Designing a nanobody against a DUF5655 domain-containing protein

The target is a DUF5655 domain-containing protein from Bacteroidota: MWTCPSCNRTFRNTNQMHTCKKVDMESFFLRRPPHFRGLYELIKKKTEMFGDFREEAVPPDVVFFKTKSTFLAVKIKKKWIDIQFFLDHLEDVPPVKKHLQTSKRRIAHLVSVDCEEDIDRQLMDWIKASYELISGA

The starting nanobody, numbered sequentially along its chain: QVQLVESGGGLVQAGDSLRLSCAASGRTFSTFWMGWFRQAPGKERERVASIFLEDGSTDYADSVKGRFTISRDNAKRTLYLQMNTLKPEDTAVYYCAALDWNFNFYWGQGTQVTVSS

All structures and outcomes described here are computed predictions, and none has been checked by experiment.

The first mutant combines E54Y and G56T in the binder's CDR2. E54 forms a salt bridge with target K66, rests against S69 and T70, and hydrogen bonds to the backbone and side chain of T70, while binder G56 has no lasting contact. Swap in this pair and the binder is predicted to end up much weaker. No reliable bound structure emerges. Losing the charge that pairs with K66 is a plausible cause, although the effects of the replacements cannot be separated.

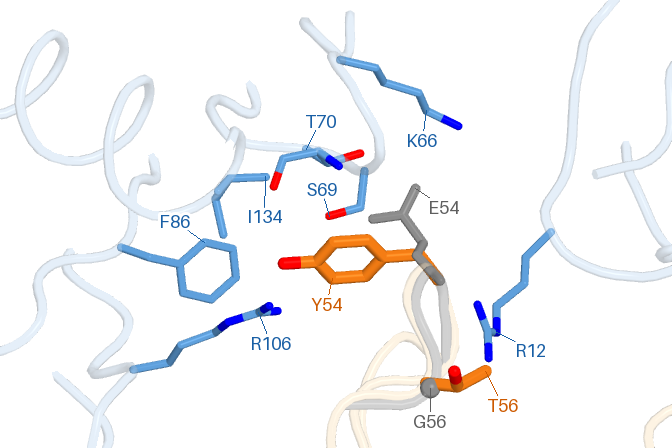
E54Y and G56T overlaid on the earlier pose, with old side chains in gray, new ones in orange and target residues, including K66, S69 and T70, in blue. In every panel, a dashed line is a polar contact in that particular model; a bond that most other predictions lack is treated as absent in the text.

The next mutant, again made from the starting design, carries F52W and E54S. In CDR2, F52 lies against target F86, T102 and R106, and E54 engages K66, S69 and T70. This variant shows far poorer predicted binding. Its placement on the target is uncertain. Tryptophan may be too bulky here, and serine lacks the reach and charge of glutamate, so either could be responsible.

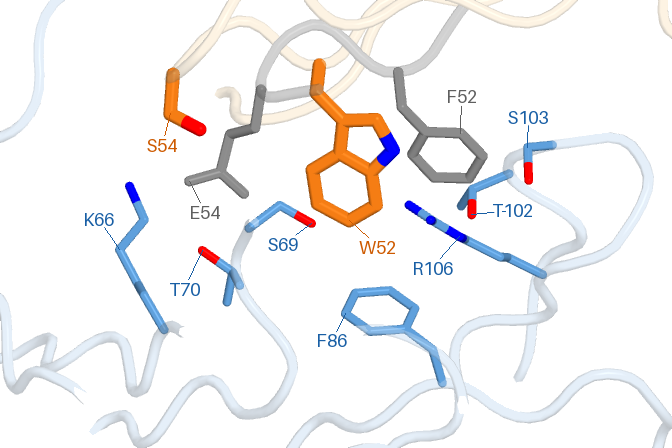
F52W and E54S with target K66, T70, F86, T102 and R106.

F32I in CDR1 is paired with F103Y in CDR3. F32 touches target F86 and T102, while F103 nestles among the target's strand residues Q84, K98, H99, L100, A108, H109 and L110. Under these replacements, modelled binding is much worse. There is no dependable complex to inspect. An added hydroxyl might fit poorly around position 103, or isoleucine might be a poor substitute for a flat ring beside F86.

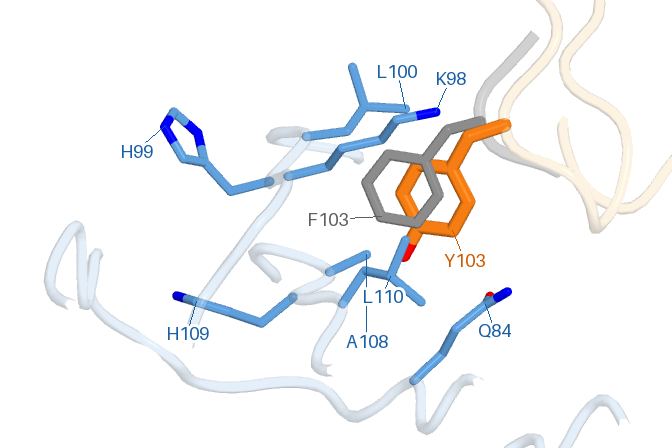
F103Y among target Q84, K98, H99, L100, A108, H109 and L110.

E54Q alone turns the binder carboxylate facing target K66 and T70 into a neutral amide of nearly the same size. Under E54Q, the computed affinity moves sharply downward. The nanobody no longer has a well-defined position. Since glutamine keeps the length and can still hydrogen bond, the negative charge is probably what this site needs.

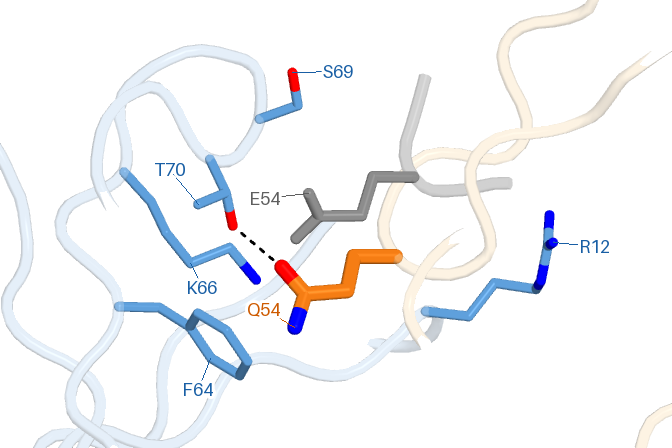
E54Q with target F64, K66, S69 and T70.

D55S changes the neighboring CDR2 aspartate, which leans on target S69 and forms a salt bridge with R106. With D55S on the binder, predicted binding is far down against the running best. Serine only grazes S69 and the salt bridge is gone, although binder E54 gains close contact with K66. This basic patch of the target appears to favor an acid at position 55 too.

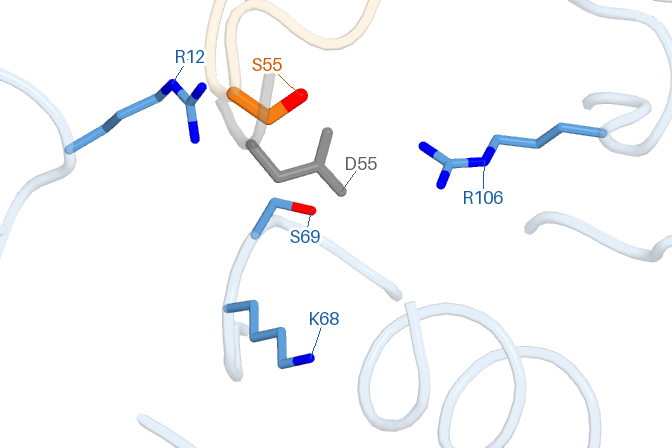
D55S with target R12, K68, S69 and R106.

Another mutant joins S50R in CDR2 with F103V in CDR3. S50 hydrogen bonds to the backbone of target T102, and F103 covers the patch around target L100 and L110. For binding to the target, the combination is predicted to be highly detrimental. No trustworthy arrangement is found. Arginine could crowd a space suited to serine, and valine could leave much of the phenylalanine's site empty.

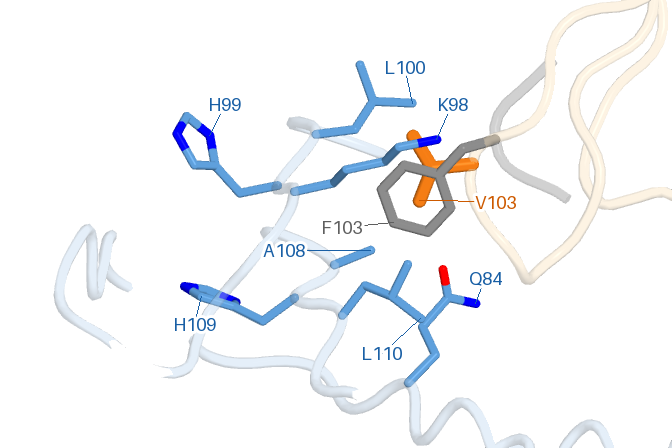
F103V with target Q84, K98, L100, A108 and L110.

D55E and G56D together lengthen the CDR2 acid that touches target S69 and R106, and add an acid in place of a glycine with no regular partner. Swap them in and the nanobody ends up a stronger binder in the prediction. E55 keeps the salt bridge to R106, D56 makes no consistent contact, and binder framework residue R47 now meets target S103. Longer reach or extra negative charge near a basic surface may help, but neither replacement can be credited alone. This mutant becomes the running best, and both replacements are carried forward.

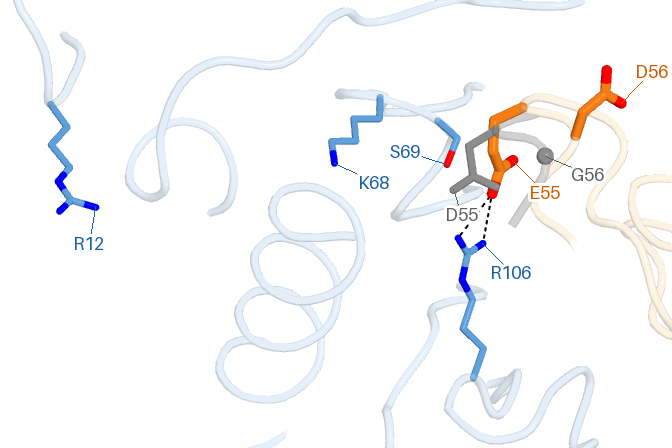
D55E and G56D with target R12, K68, S69 and R106.

On that background, F52L exchanges the CDR2 ring lying against target F86, T102 and R106 for a smaller, branched side chain. The F52L variant shows much poorer computed binding. It cannot be placed with confidence. Hydrophobicity alone seems insufficient, perhaps because a flat ring better suits the aromatic F86 and the guanidinium group of R106.

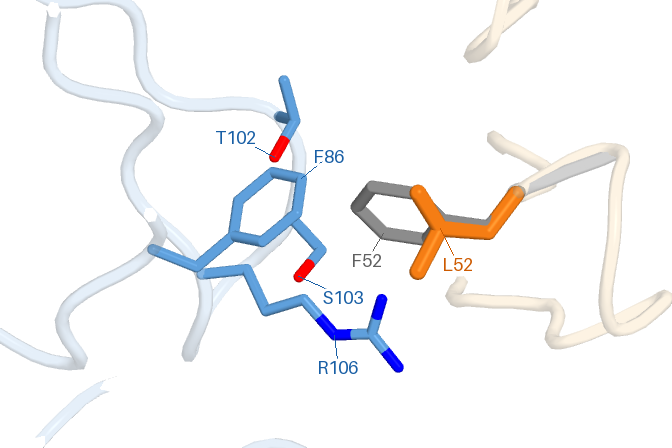
F52L overlaid on the earlier pose, with target F86, T102, S103 and R106.

E54P puts proline at the CDR2 position that pairs with target K66, touches S69 and hydrogen bonds to T70. Under E54P, binding is expected to be far worse. No credible complex results. Proline may distort the loop, but the simplest reading, shared with tyrosine, serine and glutamine here, is that the carboxylate is missed.

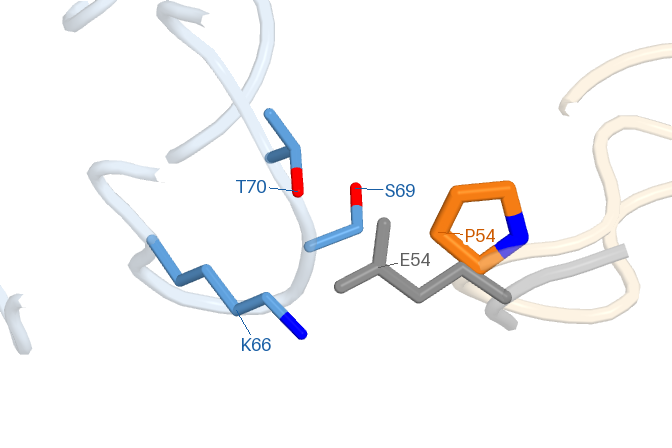
E54P overlaid on the earlier pose, with target K66, S69 and T70.

S50K places a long, positive side chain where the binder's serine hydrogen bonds to the backbone of target T102. Under S50K, predicted affinity moves steeply downward. The bound geometry is unresolved. As with the earlier arginine, the residue may be too large to sit so near the target strand, or its charge may be unwelcome beside a basic surface.

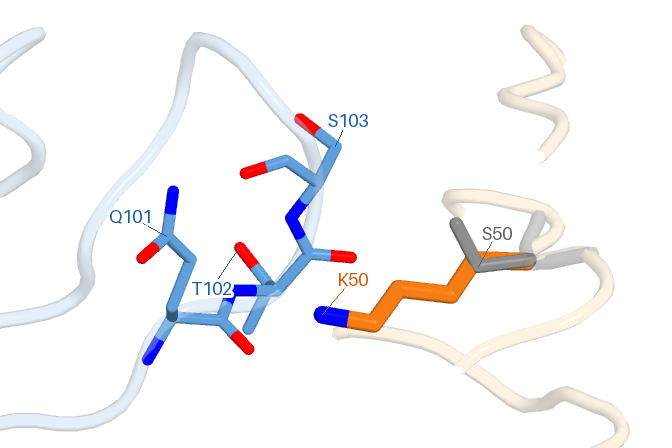
S50K overlaid on the earlier pose, with target Q101, T102 and S103.

F52L is next combined with S57G, also in CDR2. F52 contacts target F86, T102 and R106, whereas S57 only brushes R106. With this pair on the binder, modelled binding is far down relative to the running best. Again no clear binding mode appears. F52L alone has a similar effect, so any flexibility from glycine evidently fails to make up for the missing ring.

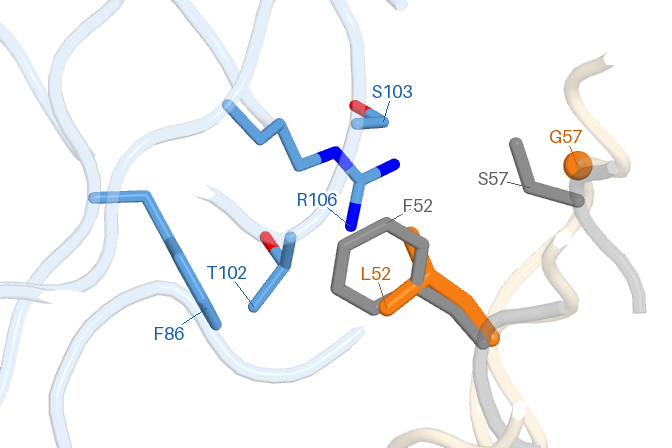
F52L and S57G overlaid on the earlier pose, with target F86, T102, S103 and R106.

N102G removes the CDR3 side chain that hydrogen bonds to target K75. For predicted binding, N102G is detrimental. Glycine holds no stable contact, and binder F103 loses touch with target H109. Binder F32 gains contact with target Q84, and E55 a backbone hydrogen bond to target R12, but these do not compensate. The asparagine probably contributes through its own bond and may also steady the loop that presents F103.

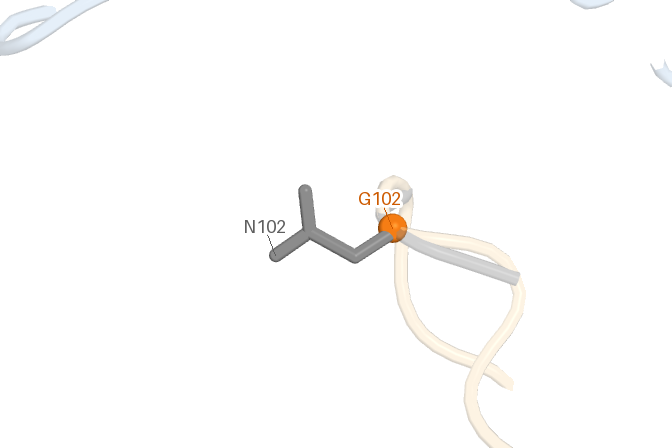
N102G, with the earlier binder overlaid on the new pose and no target residue near enough to draw.

F52D and F103W alter the CDR2 ring beside target F86, T102 and R106 and the CDR3 ring on the target's L100 patch. Swap in both and the binder is computed to end up far weaker. It shifts on the target. D52 keeps T102 and forms a salt bridge with R106 but leaves F86, while W103 hydrogen bonds to Q84 and leaves H109. Among other rearrangements, binder F32 moves from F86 to T102, and W33 loses its hydrogen bond to the T102 backbone. The new polar contacts apparently do not repay the disturbed fit, though either replacement could be the cause.

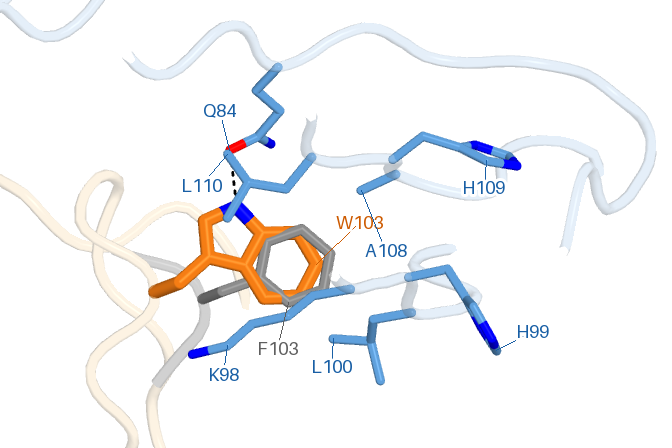
F103W with target Q84, H99, L100, A108, H109 and L110.

F32Y adds a hydroxyl to the CDR1 ring that sits against target F86 in the running best. The F32Y variant shows better predicted binding. Y32 stays against F86 and gains a hydrogen bond to target Q84. The benefit likely comes from adding a polar contact while preserving the aromatic one, neither of which isoleucine could offer. F32Y joins D55E and G56D in the running best.

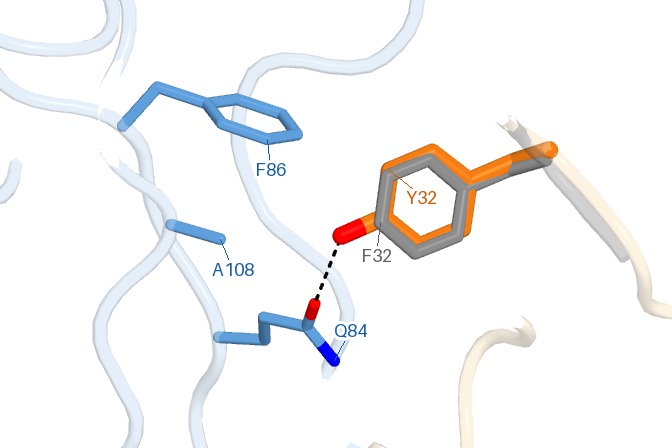
F32Y with target Q84, F86 and A108.

F105L trims a CDR3 residue that rests on target L100. Under F105L, modelled binding to the target is better. L105 still meets L100, and binder W33 now reaches it too. Elsewhere, binder E55 loses a contact with target S69, and framework R72 comes near the like-charged target R12. The smaller residue may let the surfaces settle together around L100, but these mixed changes do not clearly explain the gain. F105L is kept.

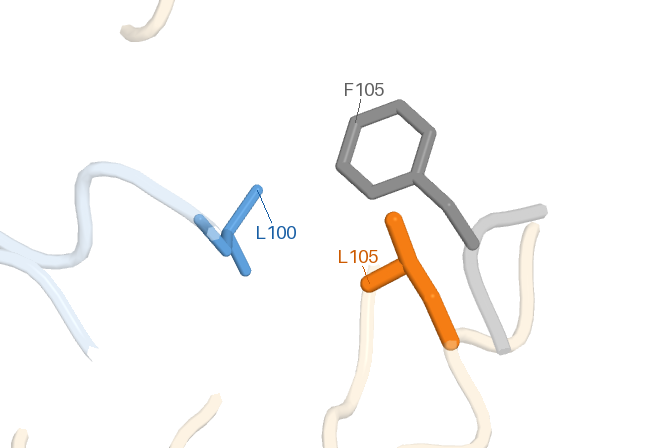
F105L with target L100.

The best design overall carries F32Y, D55E, G56D and F105L, and is predicted to bind far better than the start, with a confidently modelled interface: QVQLVESGGGLVQAGDSLRLSCAASGRTFSTYWMGWFRQAPGKERERVASIFLEEDSTDYADSVKGRFTISRDNAKRTLYLQMNTLKPEDTAVYYCAALDWNFNLYWGQGTQVTVSS

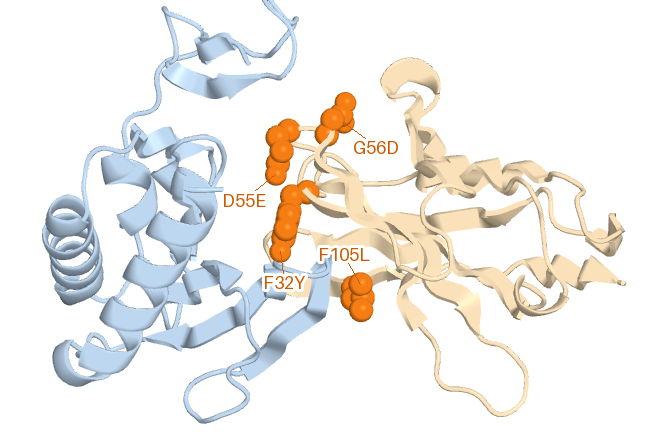
The whole final complex, with the target in pale blue, the binder in pale orange and side chains that differ from the start as orange spheres.

The predictions favor an acidic CDR2 facing this target's basic residues. Binder E54 pairs with K66 and hydrogen bonds to T70, and E55 pairs with R106. In the final complex D56 also forms a salt bridge with target R12, although its separate value is untested. Along the target strand and the turn beyond it, binder W33 and S50 hydrogen bond to the T102 backbone, while D59, Y60 and D62 engage K104. Of these, only position 50 is varied, and its small serine is preferred to lysine.

The predictions also favor aromatic rings around target F86: phenylalanine at binder position 52, and tyrosine at 32, where the hydroxyl reaches Q84. Binder W101 and F103 spread across the target's strands, though W101 is never replaced and F103 only alongside other changes. Asparagine at 102 suits target K75, and leucine at 105 is preferred to phenylalanine against L100. The changes to avoid are neutralizing position 54 or 55, putting a long basic residue at 50, giving up the ring at 52 and removing the side chain at 102.